Mutating a minibinder against a phage tail assembly chaperone

The target is a phage tail assembly chaperone from Burkholderiales.

Target sequence: MAKLTLQPKPEFKGTVEIPSAGDGLVTIEVTFIHRTKTQLDEFIKTRTGVDDHVSFMDMVSGWDLKDKFNEDNVKLLLENYISAAQVTFQRYVALLVDGKAKN

Starting binder sequence: MSVYEEAIERLKRLREKQKDKPFLYEFYSSQISFLELIEKLEKEGRLTEETARKAREAAAEMLEVEEYDLESFGRLAEAFYRLIVALGSQ

Co-folded model of the target and the binder:
């Protein structure tokens, strides 16, 4: 029986490398929310006026940080790590569209 | 013209075609700003040889994108992510 199913898991794990002043790159593992091609296109087209923490939590449902995954801590992450929202978005799109980025 | 300047000009043209889609416009603007920073750092001798090589490769990949579609957007996203990682690792 083939391993591929037509209904992929609703979530998948991935790593994000976040630039950190003084520490180089900090890798975190996050749980991403799966989107189909049509859903991803709609997500990308509708980001105007949406705060970064809202977009982040629409892509990510959990992380491996010791801090609880919640709105306040997402806002804190994005406030303290200026690139975090953008690199997470880039990684998310890459993993969904281009299998090479999976590694 | 450097590969960075060529990539910046290409991204500016793609950005103008997406001016009715503000998120895409901002996405291209971020890439343009980062390429401008990378070129400045290379001219100042502040990039390692490894980072400069990776940066030029990413810029060249951006030059292969001539129009917007989801696949091209994903390719640009991967190239930009690699650039951020490369700079952060030096």
């Amino acid at each position: 029986m083939a391993k591929l199913t037509l209904q992929p898991k609703p979530e998948f794990k991935g790593t994000v490398e976040i630039p950190s002043a003084g520490d180089g790159l900090v890798t975190i593992e996050v749980t991403f929310i799966h989107r189909t091609k049509t859903q991803l296109d709609e997500f990308i087209k509708t980001r105007t006026g949406v705060d970064d923490h809202v977009s982040f939590m629409d892509m990510v449902s959990g992380w491996d940080l010791k801090d609880k995954f919640n709105e306040d801590n997402v806002k804190l992450l994005l406030e303290n790590y200026i690139s975090a929202a953008q690199v997470t978005f880039q990684r998310y799109v890459a993993l969904l569209v281009d299998g090479k980025a999976k590694n | 013209m450097s590969v960075y300047e060529e990539a910046i000009e290409r991204l500016k043209r793609l950005r103008e075609k997406q001016k009715d889609k503000p998120f895409l416009y901002e996405f291209y603007s971020s890439q343009i700003s980062f390429l401008e920073l990378i070129e400045k750092l290379e001219k100042e001798g502040r990039l390692t040889e490894e980072t400069a090589r990776k940066a030029r490769e990413a810029a060249a990949e951006m030059l292969e994108v001539e129009e917007y579609d989801l696949e091209s957007f994903g390719r640009l996203a991967e190239a930009f992510y690699r650039l951020i990682v490369a700079l952060g690792s030096q």

All structures and binding effects described here are computed predictions, not measurements.

The first design changes binder Lys21 to Asn, Glu67 to Asp and Ile84 to Thr, and its predicted interface is far better than that of the starting binder. Loop residue Lys21 has no stable contact, whereas Asn21 brushes target Ile44, Lys45 and Thr48. Removing a positive charge near target Lys45 may help. Position 67 engages the target in neither form. In binder helix 4, Ile84 rests against target Pro19 and Val87, and the smaller Thr84 keeps only Val87. The gain cannot be assigned to one mutation, and all three enter the baseline, the best design so far.

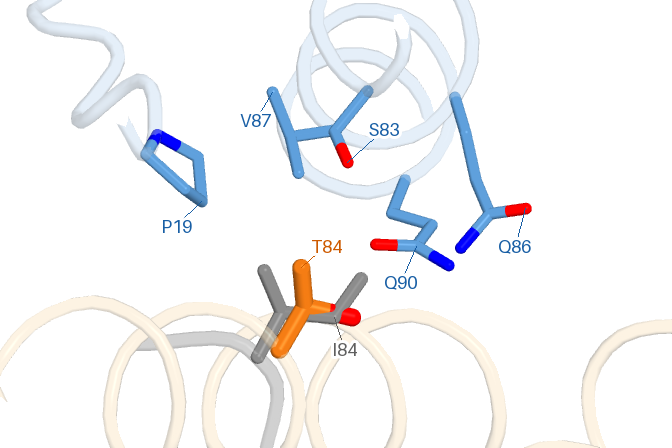
Binder Ile84 to Thr, with the old side chain gray, the new one orange, and target Pro19, Ser83, Gln86, Val87 and Gln90 blue. The close-ups each come from a single predicted structure, whose polar contacts are dashed; the text goes by what most predictions agree on, which may be fewer bonds.

With Gln31 to Val, Tyr81 to Arg and Gly88 to Ala, the binder is predicted to hold the target more loosely than the baseline does. In helix 4, Tyr81 hydrogen bonds to the backbone of target Glu17 and lies against target Val87 and Arg91. Arg81 keeps none of this, plausibly because it lacks the ring and brings a positive charge toward another arginine. Neither Val31 nor Ala88 makes a lasting contact, and binder Phe73 and Ala77 lose target Ile44 and Val93, respectively. The baseline is unchanged.

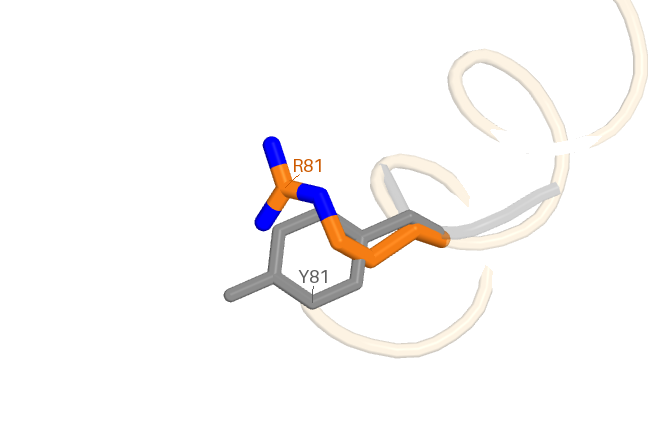
Binder Tyr81 to Arg, with the old binder laid onto the new pose and no target residue near enough to draw.

After binder Glu78 to Gly alone, predicted affinity stands far above that of the baseline. Glu78, in helix 4, packs against target Ala94 but places its carboxylate near the negative charge of target Asp98. Gly78 only grazes target Ala94 and Ala101, and binder Leu24 loses its packing on target Ile44. Since packing decreases and glycine usually makes a helix less stable, relief of charge repulsion is the likeliest explanation. Gly78 joins the baseline.

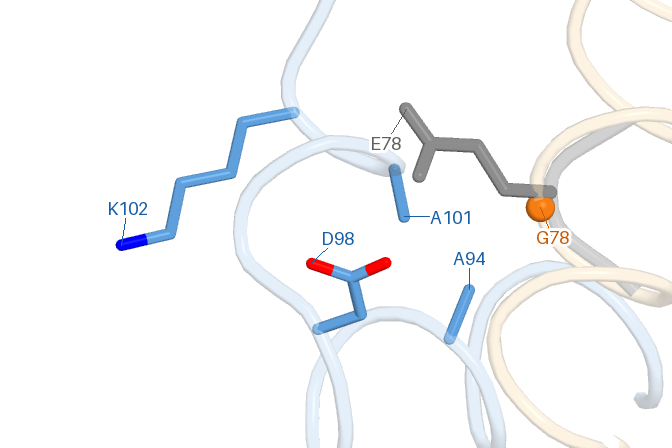
Binder Glu78 to Gly, with target Ala94, Asp98, Ala101 and Lys102.

If the binder is given Leu24 to Arg, Ala77 to Thr and Ser89 to Met, it is expected to bind far worse. In the baseline, Leu24 and Ser89 only skim target Ile44 and Leu25, respectively, while the methyl group of Ala77 in helix 4 fits against target Gln90 and Val93. A branched, polar threonine may suit that spot poorly, but no reliable bound arrangement emerges, so the cause remains open. The mutations are discarded.

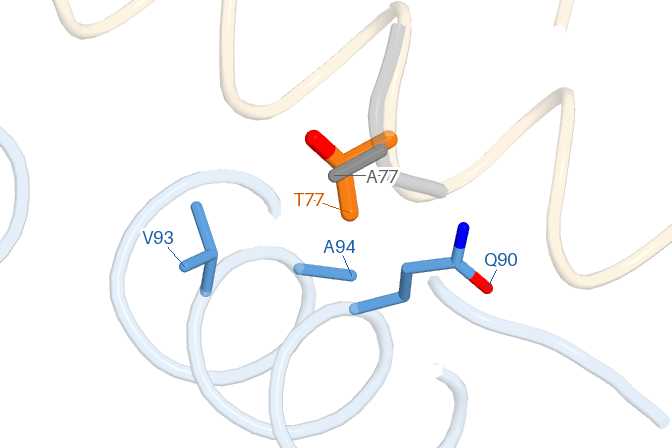
Binder Ala77 to Thr, with target Gln90, Val93 and Ala94.

Changing Arg75 to Val, Phe80 to Leu and Val85 to Ala in the binder greatly weakens predicted binding. All three sit in helix 4, where Arg75 meets target Asp98, Phe80 meets target Gln90, and Val85 meets target Glu17 and Leu25. Each replacement is smaller, and Val75 also gives up a positive charge beside an aspartate. Thinner packing along the helix is a reasonable inference, although the new complex is too uncertain to show it. The baseline stays.

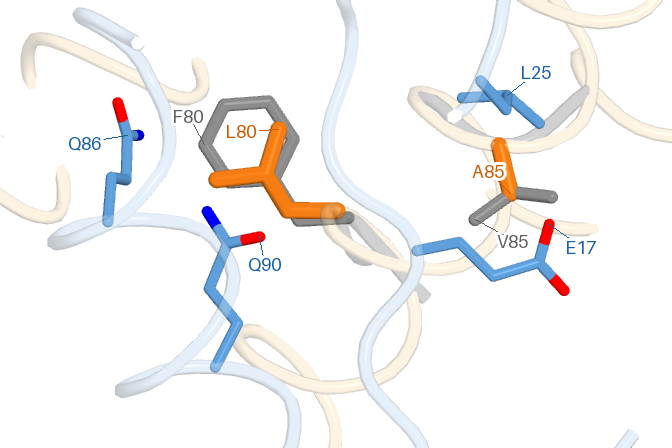
Binder Val85 to Ala and Phe80 to Leu, laid onto the earlier pose, with target Glu17, Leu25, Gln86 and Gln90.

The next design combines binder Phe23 to Tyr, Ala77 to Val and Tyr81 to Ser, and its modelled interface is far worse than that of the baseline. Phe23, in helix 2, normally lies against target Arg47, Thr48 and Phe89, with a backbone hydrogen bond to Thr48. Here the binder shifts, and Tyr23 leaves Thr48 and gains partners that include target Asp52 and Gln86. Val77 keeps the contacts of alanine and adds target Ala94, but the short Ser81 loses all those of tyrosine and merely grazes target Ala101. The new contacts apparently fail to repay the losses, and nothing is kept.

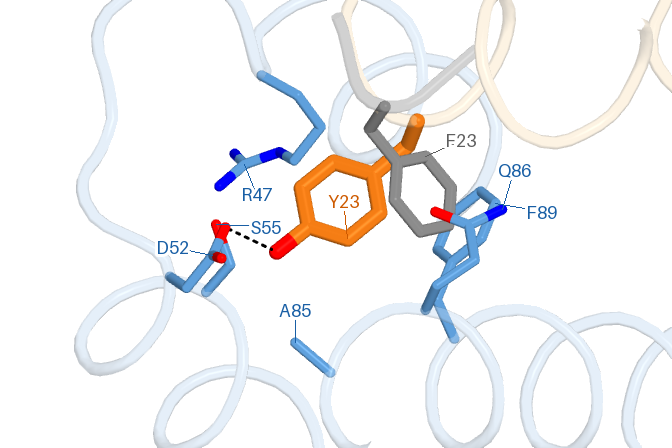
Binder Phe23 to Tyr, with the old binder laid onto the new pose, near target Arg47, Asp52, Gln86 and Phe89.

With Phe23 to Ile, Leu70 to Lys and Phe80 to Leu, the binder is predicted to bind much more loosely. Leu70, in helix 4, nestles among target Lys37, Leu40, Asp41 and Val97. Lysine would put a charge into this partly hydrophobic patch, while the other mutations remove aromatic rings from beside target Phe89 and Gln90. Without a dependable model of the complex, these possible costs cannot be separated. The baseline is retained.

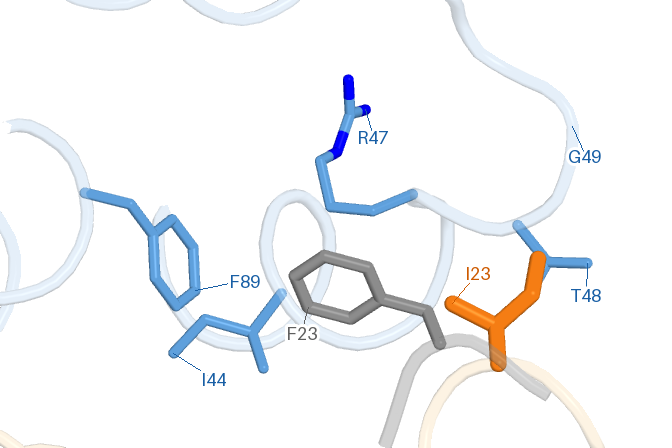
Binder Phe23 to Ile, laid onto the earlier pose, with target Ile44, Arg47, Thr48 and Phe89.

Computed affinity after binder Pro22 to Arg, Phe23 to Asn and Val85 to Ile stands below that of the baseline. Arg22 still touches target Thr48, and Ile85 still touches target Glu17 and Leu25. Asn23 hydrogen bonds to target Thr48 but gives up the packing on target Arg47 and Phe89, and binder Phe27 loses Phe89 too. This suggests that polar bonds are a poor exchange for aromatic packing here. The design is set aside.

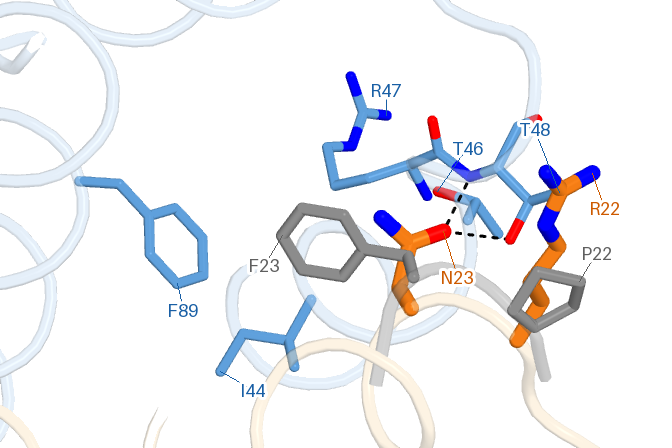
Binder Phe23 to Asn and Pro22 to Arg, with target Ile44, Arg47, Thr48 and Phe89.

Given Glu61 to Lys, Leu70 to Ser and Ala77 to Met, the binder is expected to bind worse. Position 61, in helix 3, has no persistent contact before or after, and Met77 meets target Gln90 and Val93 as alanine does. The clearest change is at Ser70, which loses target Leu40 and only just reaches target Lys37, Asp41 and Val97. A small polar side chain probably leaves this patch underfilled. None of the three is carried forward.

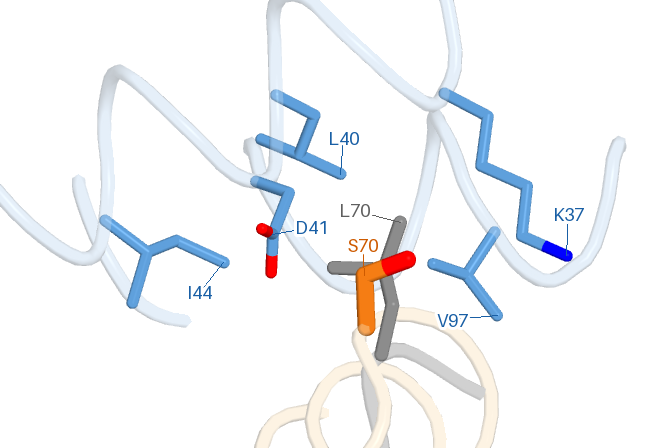
Binder Leu70 to Ser, with target Lys37, Leu40, Asp41, Ile44 and Val97.

Mutating binder Phe23 to Val, Tyr68 to Leu and Tyr81 to Arg sharply weakens predicted binding. In the baseline, loop residue Tyr68 hydrogen bonds to target Asp41 and leans on target Lys45, and a leucine side chain cannot form that bond. The rings facing target Phe89 and Val87 disappear as well. The binder cannot be placed with confidence, perhaps because three separate aromatic anchors go at once, and the baseline holds.

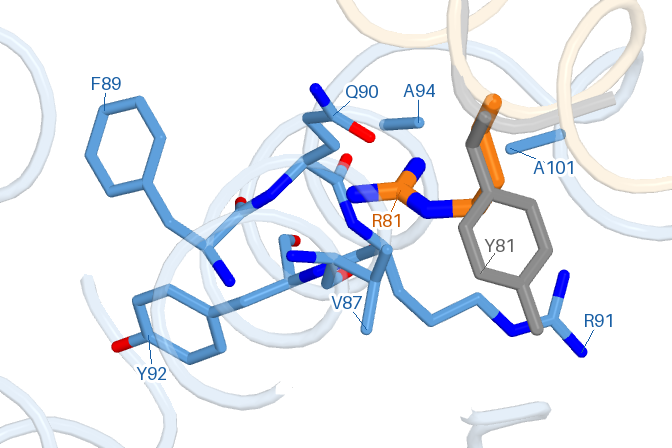
Binder Tyr81 to Arg, laid onto the earlier pose, with target Val87, Gln90, Arg91 and Ala94.

For binder Phe23 to Tyr alone, the predicted interface is far worse than that of the baseline. Tyr23 still meets target Arg47 and Phe89 but loses both the packing and the backbone hydrogen bond with target Thr48. Binder Phe27, Glu71 and Tyr81 also lose target Phe89, Val97 and Val87, respectively, and gains that include a salt bridge from binder Arg82 to target Asp98 do not compensate. Accommodating one extra hydroxyl seems to disturb the wider interface, so Phe23 stays.

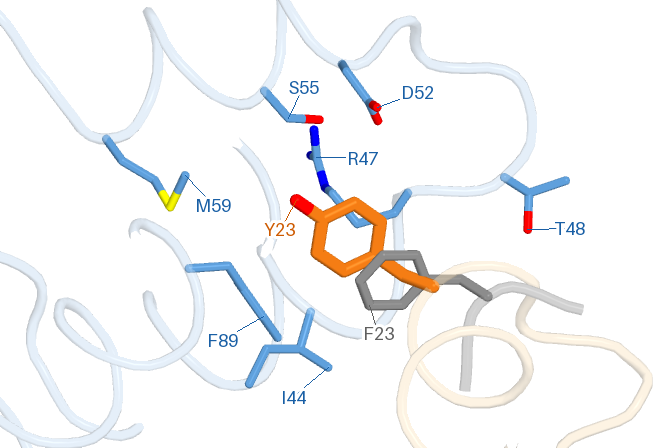
Binder Phe23 to Tyr, with target Arg47, Thr48, Asp52, Ser55, Met59 and Phe89.

A binder carrying Pro22 to Arg, Leu70 to Met and Arg75 to Tyr is predicted to bind far more loosely. The design replaces a rigid proline beside target Thr48, puts a more flexible chain into the patch around target Leu40, and removes the positive charge next to target Asp98. Any of these could matter, and the modelled complex is too doubtful to say which. The mutations are dropped.

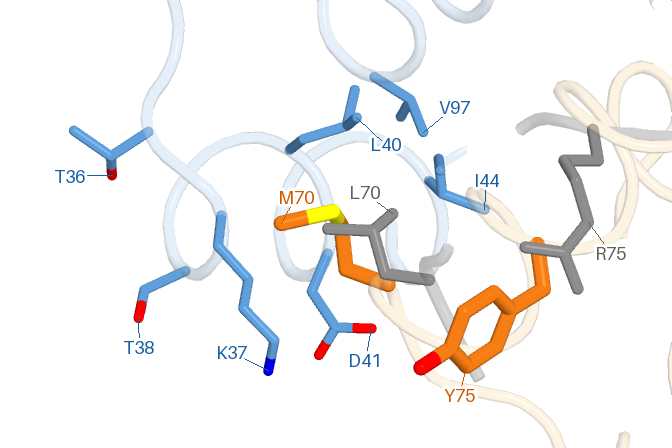
Binder Leu70 to Met and Arg75 to Tyr, with target Lys37, Leu40, Asp41, Ile44 and Val97.

After binder Leu70 to Gln, Arg75 to Leu and Phe80 to Val, expected affinity falls far below that of the baseline. Glutamine would bring a polar amide to target Leu40 and Val97, leucine offers no charge to target Asp98, and valine has less reach toward target Gln90 than phenylalanine. These are inferences from the old contacts, as no trustworthy new pose is found. The baseline remains in place.

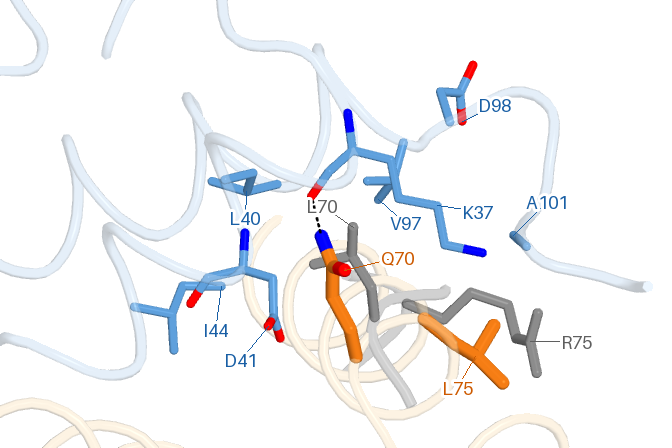
Binder Leu70 to Gln and Arg75 to Leu, with target Lys37, Leu40, Val97 and Asp98.

If the binder receives only Leu70 to Ser, it is predicted to bind far worse. No convincing complex forms, which suggests that the packing of leucine among target Lys37, Leu40, Asp41 and Val97 is a main support of the interface. The same mutation costs less alongside binder Lys61 and Met77, a difference the contacts do not explain. Leu70 is kept.

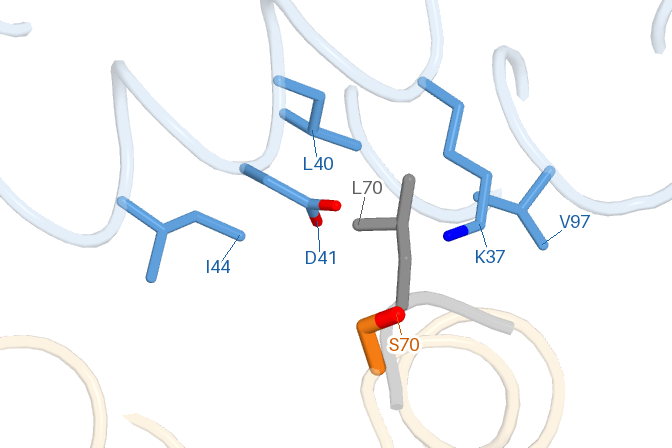
Binder Leu70 to Ser, beside target Lys37, Leu40, Asp41, Ile44 and Val97.

Changing binder Glu64 to Lys, Ser72 to Gly and Gly88 to Ala strengthens predicted binding. Positions 64 and 72, in helices 3 and 4, have no stable target contact in either form. Near the end of helix 4, Gly88 only brushes target Gly24 and Leu25, whereas Ala88 sets a methyl group against target Pro19 and Leu25. This hydrophobic contact may explain the gain, but Ala88 is never tested alone and makes no such contact in the earlier design with Val31 and Arg81. All three mutations join the baseline.

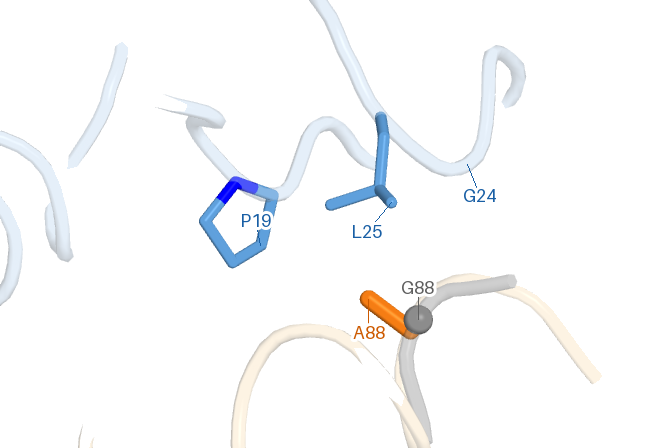
Binder Gly88 to Ala, with target Pro19, Gly24 and Leu25.

With Pro22 to Ala, Leu70 to Phe and Tyr81 to Lys, the binder is predicted to hold the target much more loosely than the new baseline does. Alanine offers less surface to target Thr48, phenylalanine may be too bulky between target Lys37, Leu40 and Val97, and lysine lacks the ring and hydroxyl presented to target Val87, Arg91 and Glu17. The binder's placement is too uncertain to confirm any of this, and the mutations are not adopted.

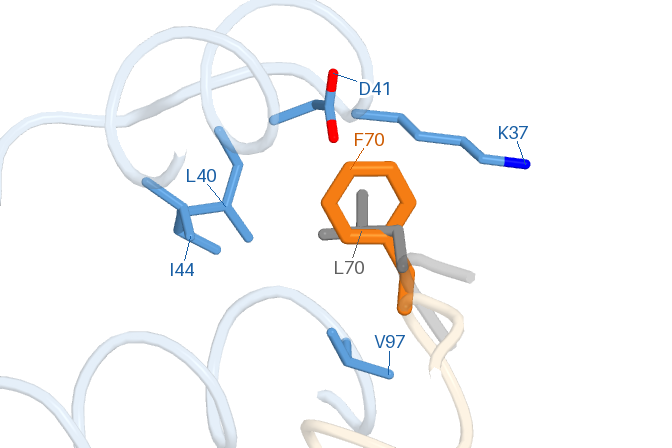
Binder Leu70 to Phe, with target Lys37, Leu40, Asp41, Ile44 and Val97.

The best design overall carries Lys21 to Asn, Glu64 to Lys, Glu67 to Asp, Ser72 to Gly, Glu78 to Gly, Ile84 to Thr and Gly88 to Ala. It is predicted to bind far better than the starting binder, with a confidently modelled interface.

Final binder sequence: MSVYEEAIERLKRLREKQKDNPFLYEFYSSQISFLELIEKLEKEGRLTEETARKAREAAAEMLKVEDYDLEGFGRLAGAFYRLTVALASQ

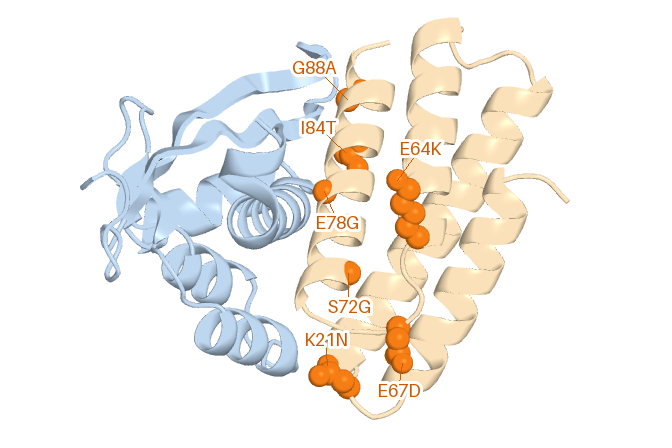
The whole final complex, with the target pale blue, the binder pale orange and the side chains that differ from the start as orange spheres.

Against this target, the predictions favor a binder with three anchors: phenylalanine at 23 against target Arg47, Thr48 and Phe89, leucine at 70 against target Lys37, Leu40 and Val97, and tyrosine at 81 against target Val87 and Arg91, bonded to the backbone of target Glu17. Every design that replaces one of them fares worse. Single mutations support the first two, while Tyr81 is only changed in combination.

Around these anchors, the models favor hydrophobic packing from binder Phe27, Phe73 and Ala77 across target Ile44, Phe89 and Val93, and compact side chains at binder 84, 85 and 88 over target Pro19 and Leu25. The binder's loops supply hydrogen bonds, from Asn21 to target Thr48 and the Lys45 backbone, and from Tyr68 to target Asp41. At binder 78, glycine is strongly preferred to glutamate, which suggests keeping negative charge away from target Asp98. The predictions also disfavor adding a hydroxyl or removing the ring at binder 23, a polar side chain at 70 and, less certainly, a positive charge at 81 or a smaller side chain at 80.